# Nanobody substitutions at a glycine loop of a nucleoid-associated protein

A glycine in a short loop, with no side chain to cover its backbone, marked the site on the bacterial nucleoid-associated protein ACD_44C00315G0010. A strand led into this loop, and helices completed the surface. All structures and outcomes described here were computational predictions, not measurements.

Target sequence: MADMSNLMKQAQAMQGKLQEIQKQIENLNVTGIAGAGSVKIEITGRHKAKKVEIDDSLLTNKPVLEELICAAFDDAVSKIEKASQDHLRLLTSDFSPDKDK

Starting nanobody: QVQLVESGGGLVQAGGSLRLSCAASGIVSNIKDEGWYRQAPGKERELVAGIFIGSGRTYYADSVKGRFTISRDNAKNTVYLQMNSLKPEDTAVYYCAADLGYYEGSSYWGQGTQVTVSS

Numbering is sequential along each chain, with no antibody scheme applied. Residues belong to the nanobody unless marked as the target's.

In the starting model, D33, Y37, D99 and S107 hydrogen-bonded to the backbone of the target's G35–A36–G37 loop, while CDR2 lay against a helix and R57 formed a salt bridge with target E67. Each candidate was made from, and compared with, the working design, the highest-ranked sequence at that point.

## D99I

D99 in CDR3 rested against target I33, A34 and A36 and hydrogen-bonded to the loop backbone. The isoleucine candidate ranked worse and was set aside. It could not be placed reliably on the target, perhaps because a hydrocarbon side chain offers nothing to exposed peptide groups.

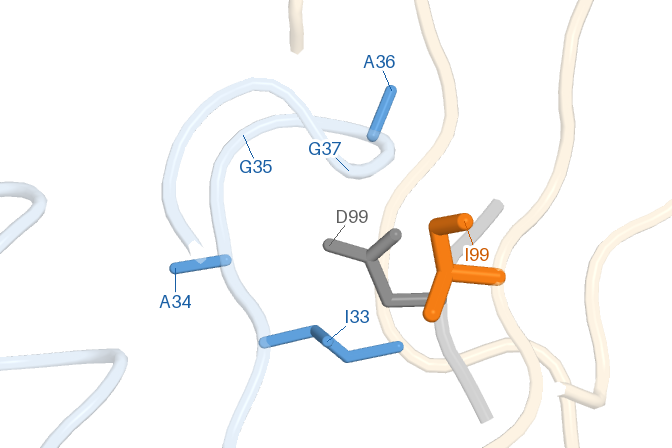
D99I beside target I33 to G37, with the old side chain gray, the new one orange and target residues blue. These views use one predicted model apiece and draw its polar contacts as dashes; the discussion ignores those that don't recur across predictions.

## D33E

D33 in CDR1 hydrogen-bonded to the backbone of target G35. With glutamate, the nanobody was predicted to bind more tightly, and it became the working design. E33 kept the bond and also touched target A34, although D99 lost its packing on target A36 and its bond to target G37. The extra methylene may have let the carboxylate reach the loop more comfortably.

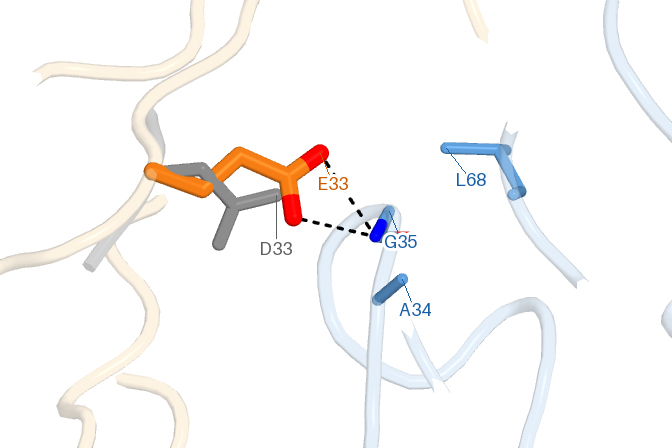
D33E with target A34, G35 and L68.

## Y59F+G101K

Y59 in CDR2 lay against target V64 and L68, and G101 in CDR3 grazed target D75 and K79. This candidate was a better predicted binder, and both substitutions were carried forward. F59 covered the same hydrophobic patch, K101 only brushed target D75, and D99 lost its bond to target G35. A lysine near an aspartate could be favorable, but no salt bridge appeared and the contacts did not explain the gain.

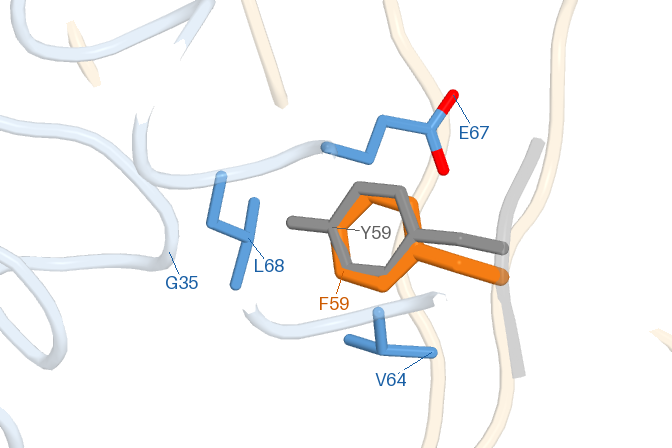
Y59F with target G35, V64, E67 and L68.

## R57N+D99F

R57 in CDR2 paired with target E67, while D99 now touched target I33 and bonded to the backbone of target A36. The candidate was far less likely to bind, by the model, and was discarded. No dependable pose emerged. Losing the charge pair or forcing a ring against the loop could each have been responsible.

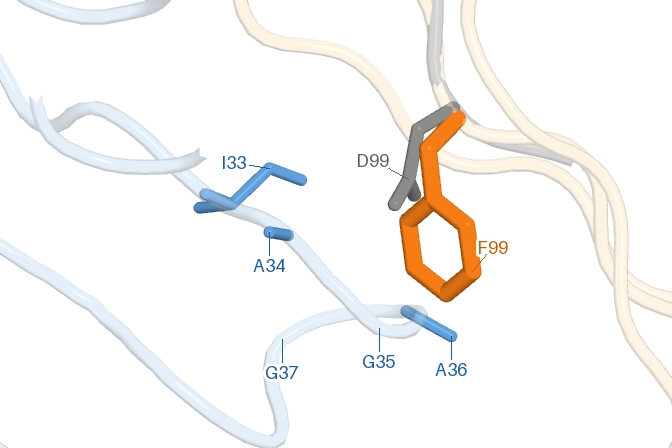
D99F laid onto the earlier design's pose, with target I33 to G37.

## D99T

Threonine, small and polar, replaced the aspartate that met target I33 and A36. It ranked far worse, so D99 stayed. T99 made both of the same contacts, though Y102 lost touch with target K82. The contacts hardly accounted for so large a drop. Taken with D99I, it suggested that this position needed a carboxylate or tolerated β-branching poorly.

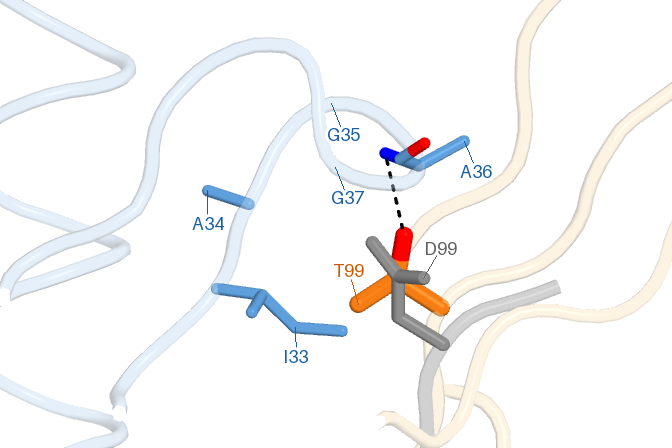
D99T with target I33 to G37.

## E33Q+R57G

This candidate neutralized both E33, bonded to target G35, and R57, paired with target E67. It was a much poorer predicted binder and was dropped. Its placement was uncertain. An amide accepts hydrogen bonds less strongly than a carboxylate, and glycine cannot form a salt bridge, so either change may have mattered.

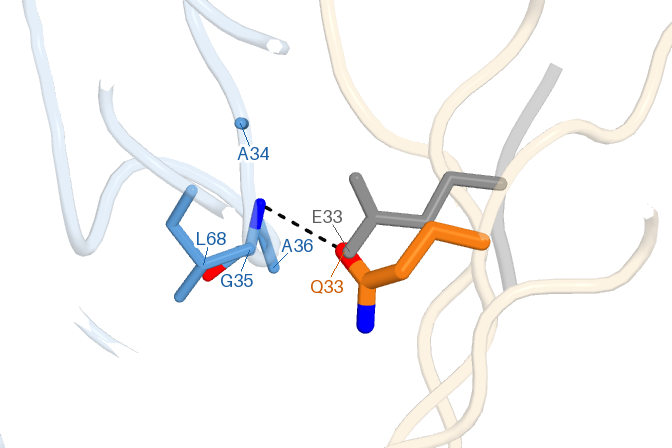
E33Q with target A34, G35, A36 and L68.

## N30L+S106G

Neither N30 in CDR1 nor S106 in CDR3 touched the target consistently. The candidate ranked better and became the working design. L30 still made no lasting contact, and G106 came lightly against target I33. Glycine may have helped CDR3 settle beside the strand, although the pair was tested together and the contacts offered little explanation.

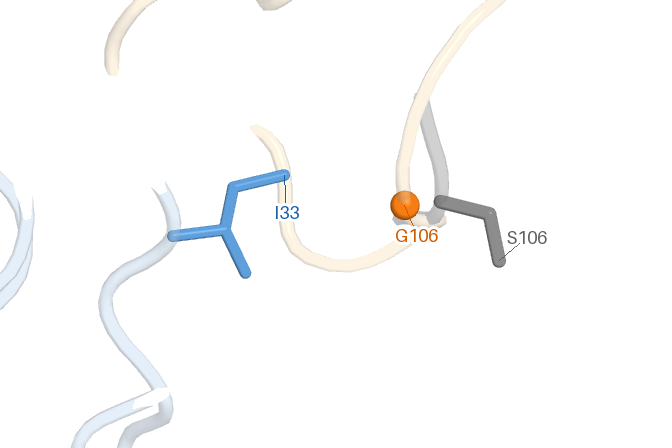
S106G with target I33.

## E33S+S107I

E33 bonded to the backbone of target G35, and S107 in CDR3 sat against target A36. Predicted binding was much weaker, and the working design was retained. The pose shifted: S33 bonded to target A36 instead, I107 met target I33 and G37, and Y37 left target G35 for the backbone of target S38. A new salt bridge from K32 to target D75 did not compensate. The shorter and bulkier side chains may together have moved the nanobody out of register with the loop.

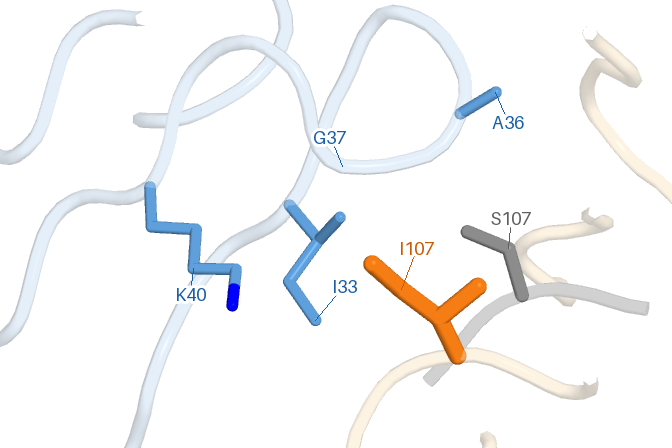
S107I with target I33, A36, G37 and K40.

## L30N+F59Y

Two starting residues were restored, replacing L30, which had no persistent contact, and F59, which covered target V64 and L68. The candidate ranked about the same and was not adopted. N30 stayed clear of the target, and Y59 covered the same patch. This pointed indirectly to S106G as the useful part of N30L+S106G.

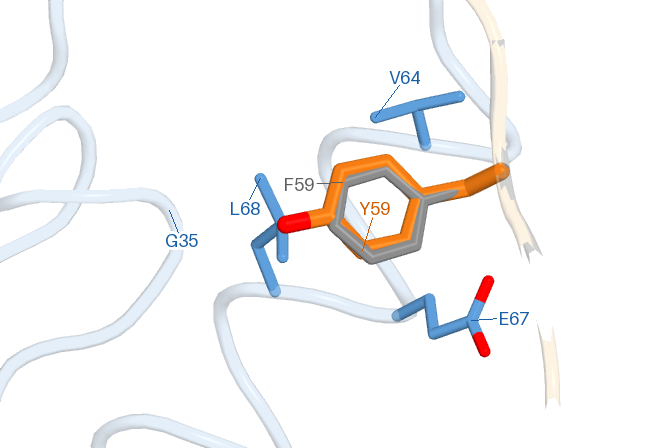
F59Y with target G35, V64, E67 and L68.

## L100A+Y102T

In CDR3, L100 skimmed target D75 and Y102 lay against target S78 and K82. The candidate was predicted to bind far more weakly and was rejected. A100 still skimmed target D75, but T102 only grazed target K79. Y103 exchanged its backbone bond to target K79 for packing against target K79 and K82, and E104 lost contact with target K79. Removing the ring probably loosened CDR3 on this helix, though L100A may have contributed.

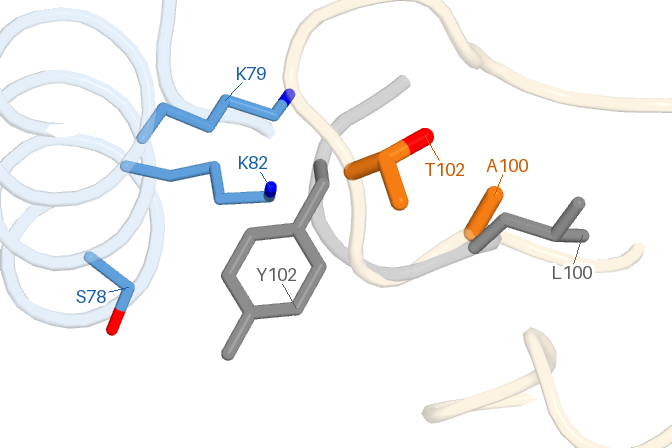
Y102T, from L100A+Y102T, with target S78, K79 and K82.

## E33R

Arginine reversed the charge of E33, the partner of the target's G35 backbone. By the model, the nanobody was much less likely to bind, and E33 was kept. No reliable complex was obtained. A long hydrogen-bond donor was presumably ill suited to a place occupied by a smaller acceptor.

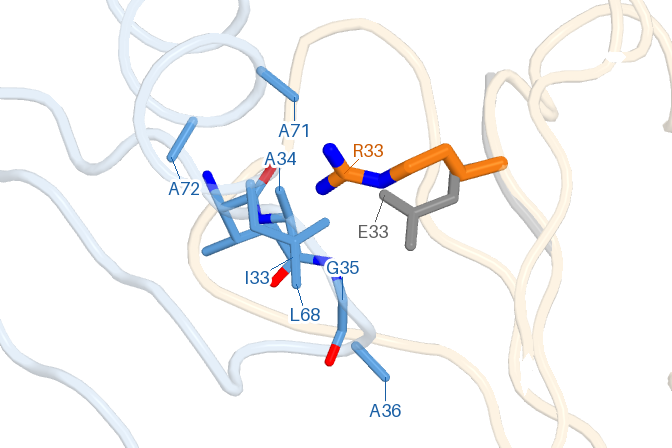
E33R laid onto the earlier design's pose, with target I33 to A36, L68, A71 and A72.

## E33Y+L100Y

Tyrosines replaced E33, bonded to target G35, and L100, at the edge of target D75. The candidate ranked far worse and was not pursued. Y33 leaned on target G35 without the hydrogen bond, and Y100 made no stable contact. K32 lost its hold on target I33 and D75, and Y37 its packing on target G35, despite gains by L47 and D99. A ring at position 33 may have crowded the loop, though its effect was not isolated.

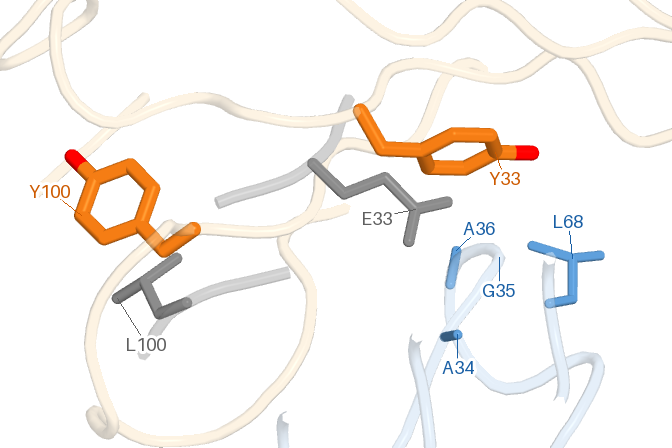
E33Y, from E33Y+L100Y, with target A34, G35, A36 and L68.

## F59Y

The hydroxyl was restored to F59, the ring over target V64 and L68, with no other change. Predicted binding was essentially unchanged, and F59 remained. Y59 made the same contacts, so the hydroxyl seemed unimportant. By inference, G101K was the likelier source of the gain from Y59F+G101K.

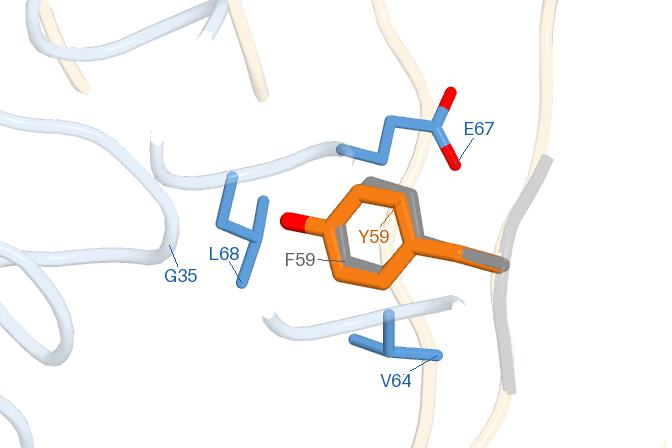
F59Y with target G35, V64, E67 and L68.

## K32L+S107D

K32 in CDR1 bonded to the backbone of target I33 and lay against target D75, while S107 touched target A36. This was a far poorer predicted binder and was abandoned. The model found no convincing pose. Leucine removed a positive charge near an acidic residue, and aspartate added a negative one near D99; either could have disturbed the interface.

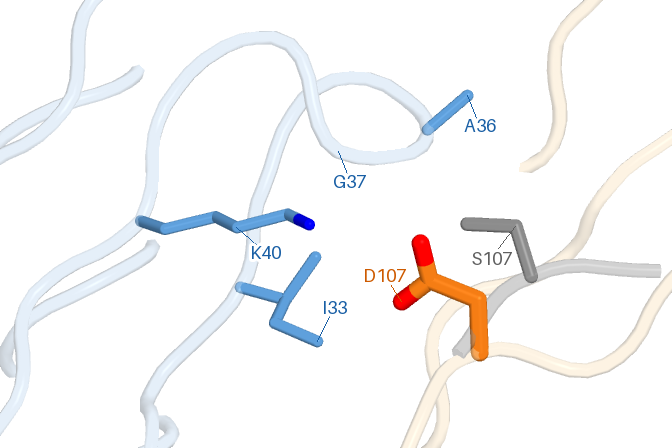
S107D with target I33, A36, G37 and K40.

## Y102F

Y102 rested against target S78 and K82. The phenylalanine candidate was about as likely to bind, by the model, and the tyrosine was kept. F102 preserved both contacts, and E104 gained a salt bridge to target K79 without evident benefit. The ring, rather than its hydroxyl, appeared to supply the packing.

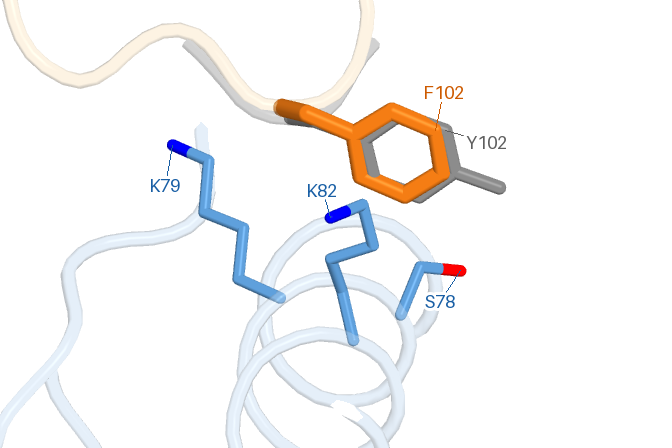
Y102F with target S78, K79 and K82.

## E33S

Serine alone replaced E33 at the backbone of target G35. Predicted binding weakened greatly, leaving the working design unchanged. The pose was poorly defined. Serine probably lacked the reach and charge for this position, and it could by itself have accounted for the drop with E33S+S107I.

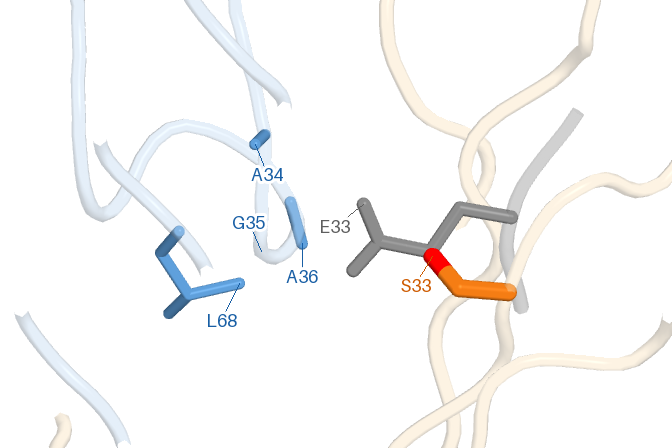
E33S with target A34, G35, A36 and L68.

## F59M+S107G

F59 covered target V64 and L68, and S107 touched target A36. The candidate ranked far worse and was not taken forward. M59 kept its contacts, but G107 no longer held the loop. F52 lost target E67, D99 lost target I33, and E44 came near the like-charged target D56. New polar contacts from D99 and E104 did not offset this. Flexible methionine and glycine may both have supported the pose less well.

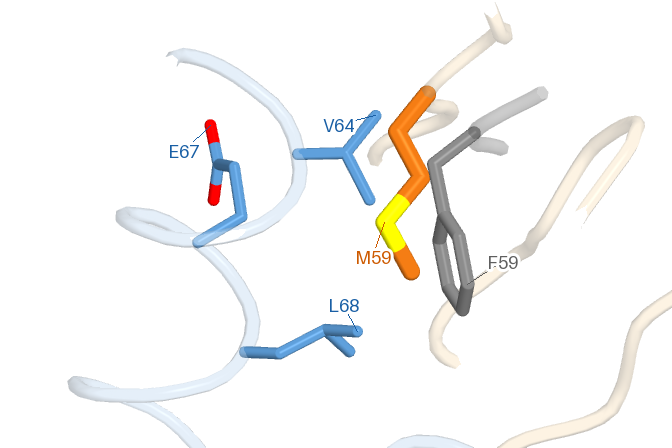
F59M with target V64, E67 and L68.

## Final design

The best design overall carried N30L+D33E+Y59F+G101K+S106G. It ranked far better than the starting nanobody, and its interface was predicted with confidence.

Final nanobody: QVQLVESGGGLVQAGGSLRLSCAASGIVSLIKEEGWYRQAPGKERELVAGIFIGSGRTFYADSVKGRFTISRDNAKNTVYLQMNSLKPEDTAVYYCAADLKYYEGGSYWGQGTQVTVSS

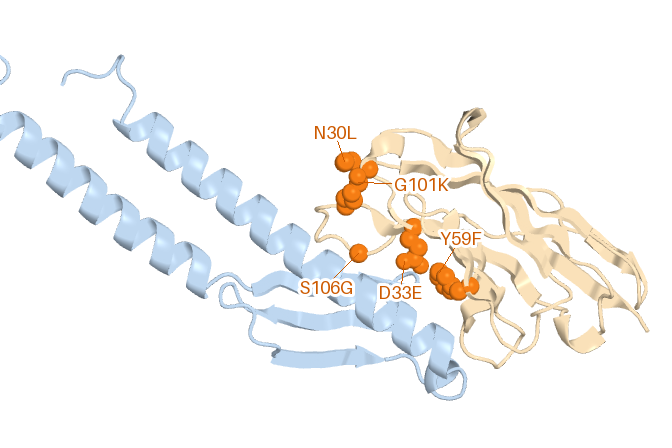
The whole final complex, with the target pale blue, the nanobody pale orange and side chains that differ from the start as orange spheres.

## What the predictions favored

At the target's glycine loop, the predictions favored carboxylates facing the backbone: glutamate over aspartate at position 33, and aspartate at 99. Serine or arginine at 33 and isoleucine or threonine at 99 were each unfavorable alone. Framework Y37 and W109 also contacted this loop but were never varied.

On the helices, phenylalanine and tyrosine served about equally at position 59, over target V64 and L68, and at 102, against target S78 and K82. Every candidate that removed either ring, or replaced K32, R57 or S107, ranked far worse. Those changes always came in pairs, so the case for keeping each was less certain. K101 and G106 were favored only indirectly, and position 30 seemed indifferent to asparagine or leucine.

Overall, the model preferred acidic side chains and a small serine at the loop, basic residues near target E67 and D75, and aromatic rings on the helices, while disfavoring added bulk or lost negative charge beside the loop backbone.